# Editing a nanobody against KhpA

The target is KhpA, an RNA-binding protein from Lentisphaerota. The site spans helices, neighbouring strands and loops, and mixes hydrophobic with charged side chains.

Target sequence: MQMFGKKDSSSAPAAAKSIDKKTPAGSADLENFVDYVVRALVDQPDAVRVEIEKLENSTLIKINCAKEDMGKVIGKNGKTIMAIRSLVSGAGGRLGQKFSVEVVE

Starting nanobody: QVQLQESGGGLVQAGGSLRLSCAVSGISPSKYAMYWYRQAPGKQRELVAIILSSGSTYYADSAKGRFTISRDNTKNTVYLQMDNLKPEDTAVYYCNAIAGADEYWGQGTQVTVSS

Backbone model:
Amino acid sequence: MQMFGKKDSSSAPAAAKSIDKKTPAGSADLENFVDYVVRALVDQPDAVRVEIEKLENSTLIKINCAKEDMGKVIGKNGKTIMAIRSLVSGAGGRLGQKFSVEVVE
Amino acid sequence: QVQLQESGGGLVQAGGSLRLSCAVSGISPSKYAMYWYRQAPGKQRELVAIILSSGSTYYADSAKGRFTISRDNTKNTVYLQMDNLKPEDTAVYYCNAIAGADEYWGQGTQVTVSS
Repeated sequence: MQMFGKKDSSSAPAAAKSIDKKTPAGSADLENFVDYVVRALVDQPDAVRVEIEKLENSTLIKINCAKEDMGKVIGKNGKTIMAIRSLVSGAGGRLGQKFSVEVVE
Repeated sequence: QVQLQESGGGLVQAGGSLRLSCAVSGISPSKYAMYWYRQAPGKQRELVAIILSSGSTYYADSAKGRFTISRDNTKNTVYLQMDNLKPEDTAVYYCNAIAGADEYWGQGTQVTVSS
């Protein structure tokens, strides 16, 4: 049984039900999700860098942005970064994978 | 085995100071972002301060100018120096780290600020 996150080069879907099993929700999708959200939060989106570090049993998504924007990513009382972490962790759990999100410089 | 253990809480009068400590074992706190959170009764847990592995620090608005996060790598200890304390700072304070996608929390230490 196929999990989320497999990138398929297959051309056309044969049937709708089989396509649902290939929903592209993996580490690259979560990286892109974080990148999209962070770029939307900051004043200098071109300075945003989101990278993945593969670890033993987990994946770490690292957010770097302009120093002036880091507070926007963290959010008031840390609410924004906590929300991003919660969503990524939840999506990772559906994949059977541990994900975390950290801010870095 | 990773463990975080807070200490240094207590009762203090408004305007006073406390220094909280978070003893870290099982990981090196210099290699990870280290966090202080707090939770007042009936309220959501909220971020107070972050120290990144680089040494850069970030503070919640309520903490800026009054609180200082730091660490002593020789003692594997993270500190929160809290100055000019206010009654609204009354909460349980938690030390937190994310290491290798695992999230670790201490047991918390109570800070009570009397007016």

Numbering is sequential along each chain rather than following an antibody scheme. All structures and binding effects here are computed from modelled interfaces, not measured. Each mutant is built on the best design so far and compared with it.

## L52H

Q: The binder's L52, in CDR2, rests against the target's E105. What consequence does L52H have for binding?

A: Predicted binding becomes much weaker, and the edit is dropped. No reliable pose emerges, but histidine may be too polar for this spot.

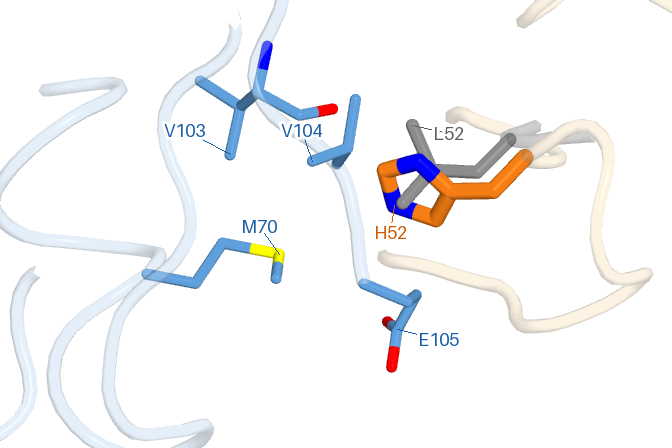
L52H near the target's M70, V103, V104 and E105, with the old side chain gray, the new one orange and target residues blue. Each close-up shows one of several predicted models, with close polar atoms joined by dashes; a bond that most other predictions lack is treated as absent in the text.

## L52F

Q: What happens when the binder carries L52F, replacing that same leucine beside the target's E105?

A: Predicted binding stays about level, so leucine remains. The ring meets the target's M70 instead, and the binder's Y37 gains a hydrogen bond to the target's R85. A larger hydrophobic group seems tolerated.

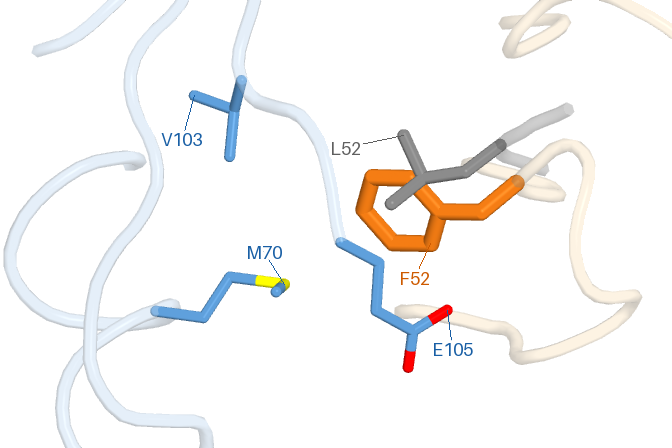
L52F with the target's M70, V103 and E105.

## L52F/Y58N

Q: Also in CDR2, the binder's Y58 lies against the target's M70 and I74 and hydrogen-bonds to E105, which L52 touches. What is the effect of L52F/Y58N?

A: Unfavourable: modelled binding suffers, the pose is uncertain, and neither edit is kept. Since L52F alone is neutral, Y58N is the likely cause, perhaps because asparagine cannot cover the hydrophobic patch.

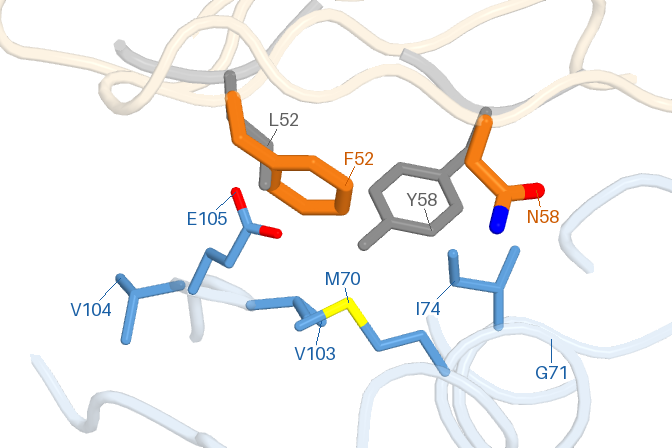
L52F/Y58N with the target's M70, G71, I74 and V103 to E105.

## I98E/D102W

Q: In CDR3, the binder's I98 touches the target's R85, and its D102 forms a salt bridge with the target's K98. How would affinity compare with I98E/D102W?

A: Predicted affinity is far lower, and both edits are discarded. The complex cannot be modelled with confidence. Tryptophan forfeits the salt bridge and glutamate adds charge near the target's E102, but their effects cannot be separated.

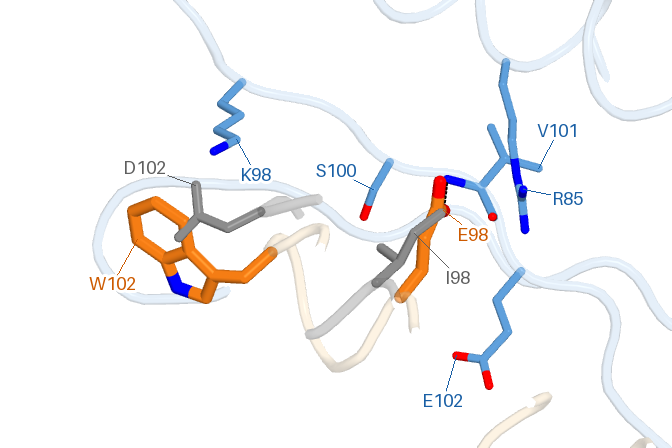
I98E/D102W with the target's R85, K98 and S100 to E102.

## Y35R

Q: The binder's Y35, in CDR1, lies against the target's R85 and E102, hydrogen-bonding to both. What does Y35R do to binding?

A: Computed binding weakens greatly, with no dependable pose, so tyrosine stays. Arginine could pair with the target's E102, but repulsion from R85 and loss of the ring may outweigh that.

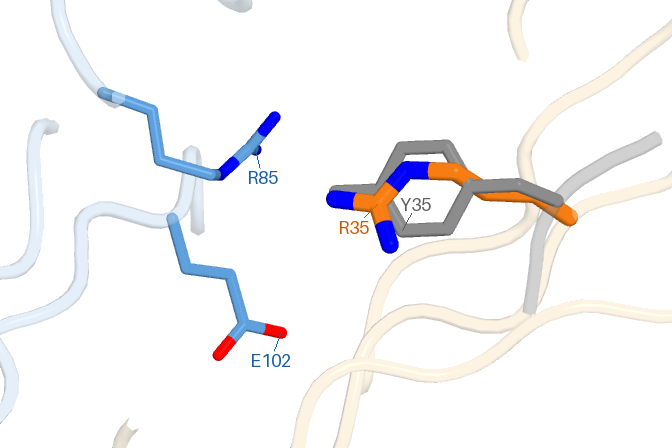
Y35R with the target's R85 and E102.

## A33S

Q: The binder's A33, in CDR1, only grazes the target's E102. What happens with A33S?

A: Binding is predicted to stay roughly level, and the edit is not adopted. Serine hydrogen-bonds to the target's E102 and V103 backbone, while the binder's L47 loses its packing against the target's N77. The new bonds may only repay the cost of displacing water.

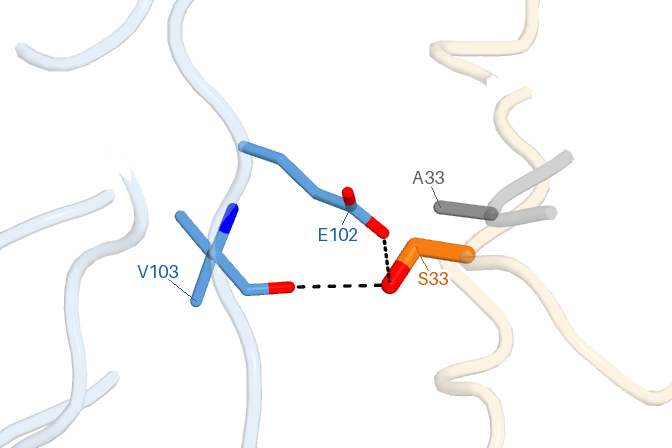
A33S with the target's E102 and V103.

## S56Y/I98H

Q: The binder's S56, in CDR2, hydrogen-bonds to the target's E105, and its I98 touches the target's R85. What is the effect of S56Y/I98H?

A: Unfavourable: predicted binding declines, and the pair is set aside. Either ring could crowd the interface, but without a trustworthy pose neither can be singled out.

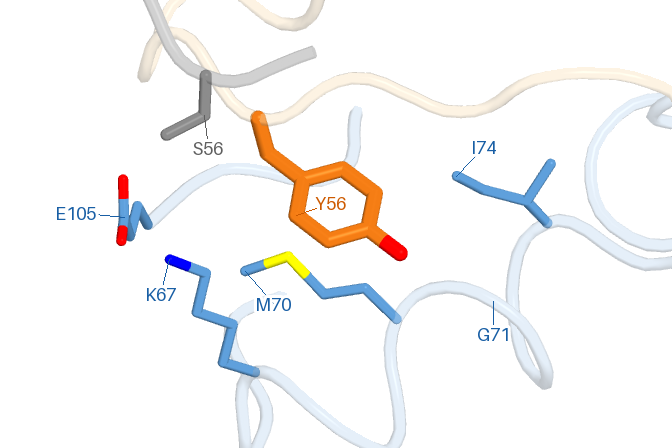
S56Y with the target's K67, M70, G71, I74 and E105.

## S54P

Q: The binder's S54, in CDR2, also hydrogen-bonds to the target's E105. How would an S54P mutant compare?

A: Its expected affinity is lower, so serine stays. The pose is unresolved, though proline cannot donate that bond and may distort the loop.

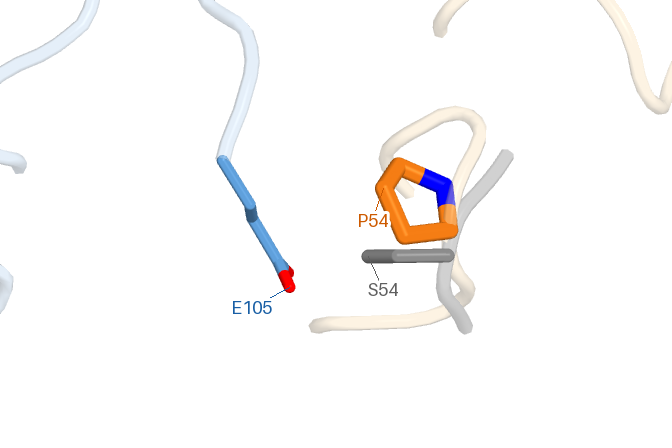
S54P with the target's E105.

## S54Y/Y58A

Q: The binder's S54 and Y58 both bond to the target's E105, and Y58 covers M70 and I74. What follows from S54Y/Y58A?

A: Predicted binding becomes much weaker, no convincing pose appears, and both edits are dropped. Losing the ring at binder position 58 could matter, as with Y58N, but S54Y may contribute too.

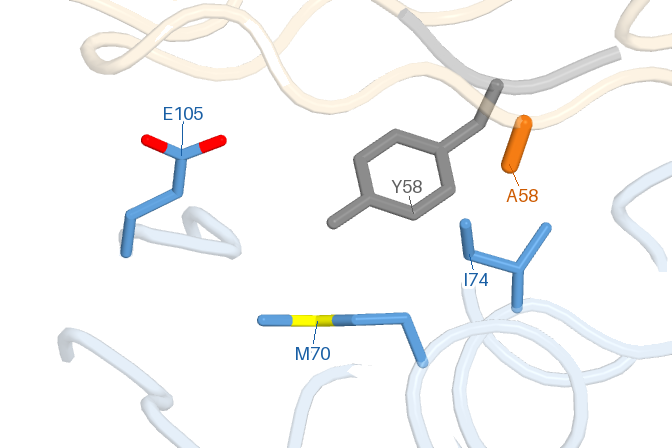
Y58A with the target's M70, I74 and E105.

## I98A

Q: What happens when the binder carries I98A, shortening the side chain that touches the target's R85?

A: Predicted binding improves greatly, making this the best design so far. The binder's A98 touches the target's E102 and makes a backbone hydrogen bond to S100. The binder's Y32 now reaches the target's E53 and L60, and its A33 backbone bonds to the target's E102, although Y35 loses that partner. Removing bulk probably lets CDR1 and CDR3 settle against the target's strands.

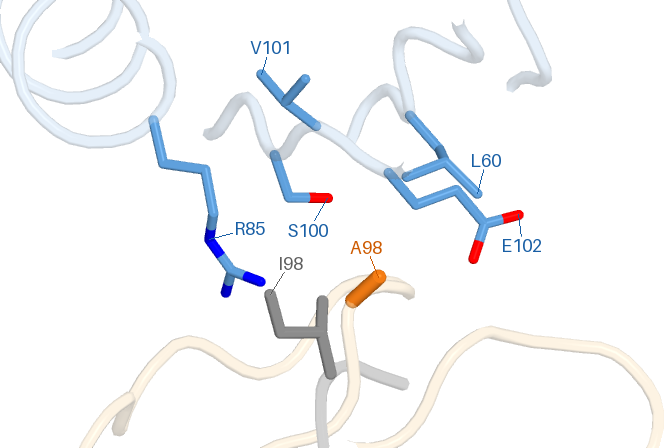
I98A with the target's L60, R85 and S100 to E102.

## Y32D

Q: The binder's Y32, in CDR1, now hydrogen-bonds to the target's E53 and lies against L55 and L60. What is the effect of Y32D?

A: Strongly unfavourable: modelled binding suffers, and the edit is rejected. Aspartate loses those contacts and sits near the target's E102, where the like charges probably repel.

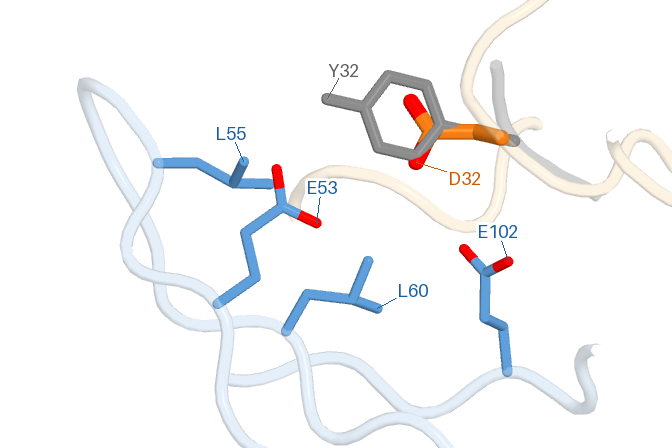
Y32D with the target's E53, L55, L60 and E102.

## Y32F

Q: How would affinity compare with Y32F, which removes just the hydroxyl that bonds to the target's E53?

A: Predicted affinity is far lower, so tyrosine stays. The ring touches the target's L60 and E102 but loses E53 and L55, suggesting that the hydroxyl anchors it.

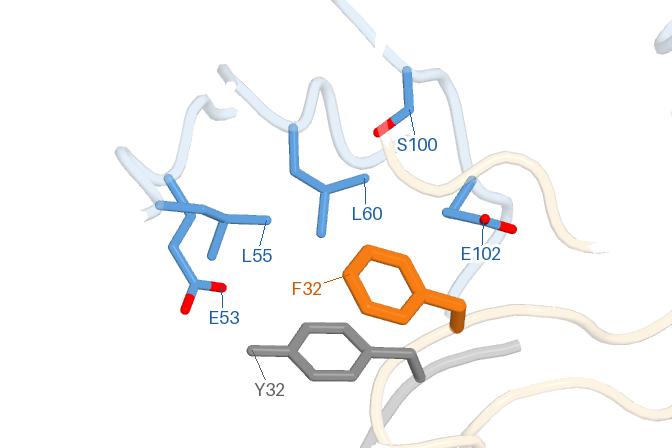
Y32F with the target's E53, L55, L60, S100 and E102.

## Y32N

Q: What does Y32N do, putting an amide in place of the tyrosine that spans the target's E53, L55 and L60?

A: Computed binding becomes much weaker, the pose is unreliable, and the edit is dropped. Asparagine is probably too short: this position seems to need both ring and hydroxyl.

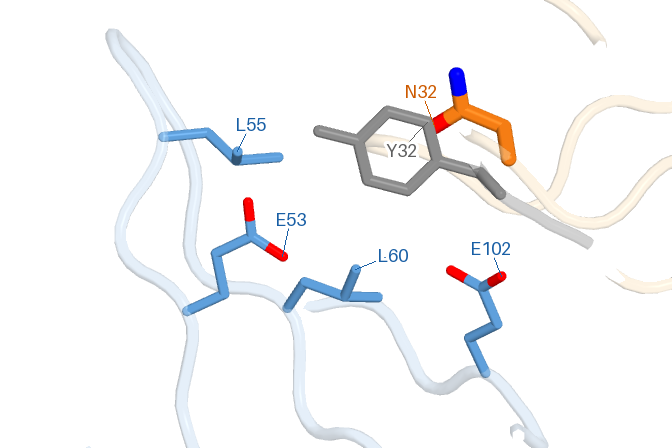
Y32N with the target's E53, L55, L60 and E102.

## A99Y

Q: The binder's A99, in CDR3, lightly brushes the target's L55, L60 and S100. What happens with A99Y?

A: Binding is predicted to deteriorate, so alanine remains. The new ring meets the target's L55, but the binder's Y32 loses its bond to the target's E53. The two tyrosines may compete for space.

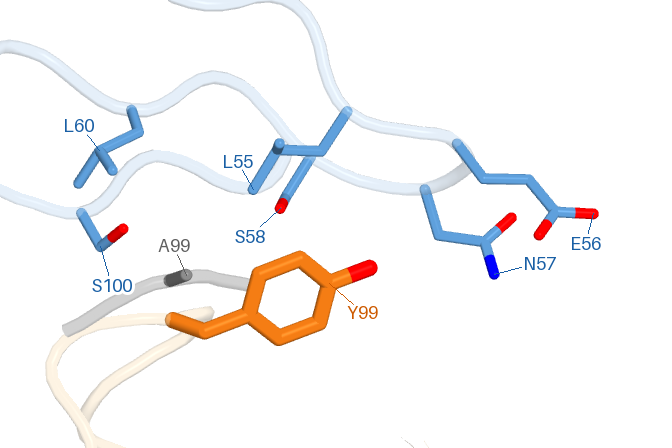
A99Y with the target's L55 to S58, L60 and S100.

## A33S/Y104N

Q: The binder's A33 now touches the target's E102 and bonds to it through the backbone, while its Y104, in CDR3, has no lasting target contact. What is the effect of A33S/Y104N?

A: Favourable: predicted binding improves, and both edits join I98A. Serine adds hydrogen bonds to the target's E102 and V103 backbone, while asparagine makes no stable contact. Those bonds may help, but neither edit is tried alone alongside I98A, so credit cannot be assigned.

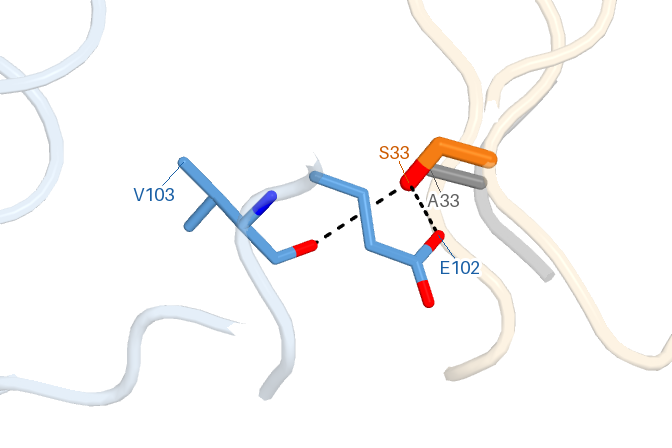
A33S with the target's E102 and V103.

## I50G/A98D

Q: The binder's I50, in CDR2, contacts the target's I74, and its A98 meets the target's S100 and E102. How would I50G/A98D compare?

A: Expected affinity is far lower, with no credible pose, and neither edit is kept. Glycine removes a hydrophobic contact and aspartate brings negative charge near the target's E102; either could be responsible.

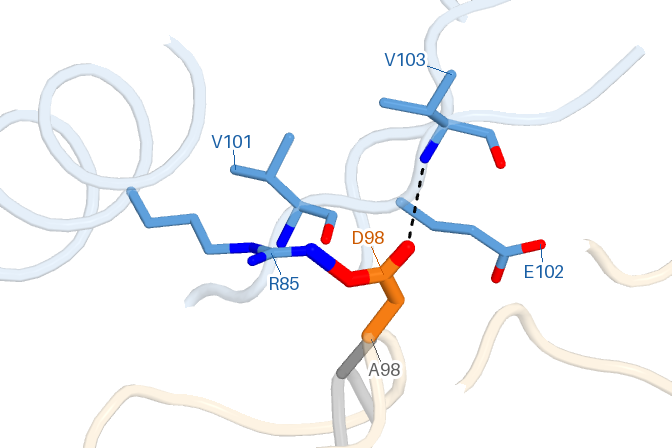
A98D with the target's R85 and V101 to V103.

## L52F

Q: The binder's L52 still rests against the target's E105. What consequence does L52F have alongside A33S/I98A/Y104N?

A: Predicted binding becomes stronger, and the edit is kept. The ring lies along the target's V103, V104 and E105, and the binder's Y58 gains contact with the target's G71, while Y35 leaves the target's R85. Since L52F is neutral in the starting design, the intervening edits probably position the ring more usefully.

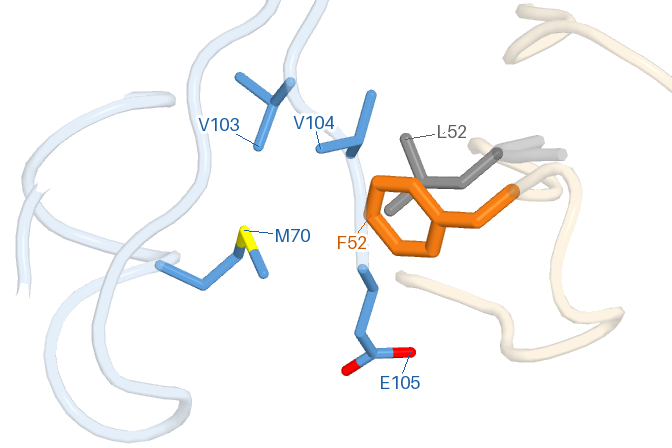
L52F with the target's M70 and V103 to E105.

## What the predictions favour

The best design overall is A33S/L52F/I98A/Y104N, with a confidently modelled interface and far better predicted binding than the start.

Final sequence: QVQLQESGGGLVQAGGSLRLSCAVSGISPSKYSMYWYRQAPGKQRELVAIIFSSGSTYYADSAKGRFTISRDNTKNTVYLQMDNLKPEDTAVYYCNAAAGADENWGQGTQVTVSS

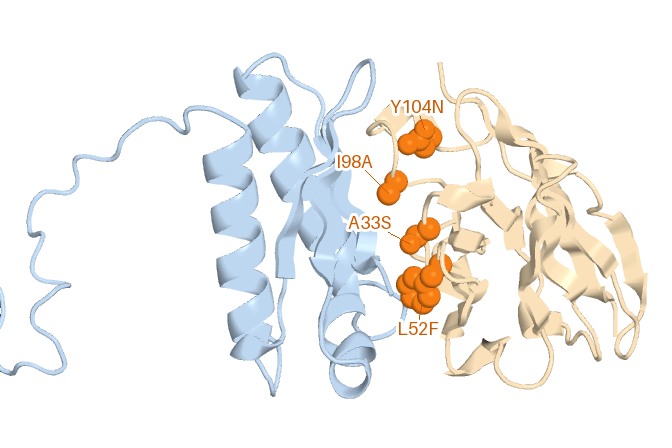
The final complex, with the target pale blue, the binder pale orange and the changed side chains as orange spheres.

The predictions favour a close fit along the target's strand around S100 to V104. That means alanine at binder positions 98 and 99, and tyrosine at 32 to reach the target's E53 while covering L55 and L60. With those in place, serine suits binder position 33 and phenylalanine suits 52.

On the helical side, the binder's I50 and Y58 cover the target's I74, and its framework Y37 and L47 meet the target's M82 and N77–G78 loop. The binder's S56, N96 and E103 supply polar partners for the target's E105, R85 and K98 respectively, though these contacts are not tested individually.

The models argue against negative charge near the target's E102, bulk at binder positions 98 and 99, and stripping side chains from the target's I74 patch. They also disfavour arginine at binder position 35, histidine at 52 and proline at 54.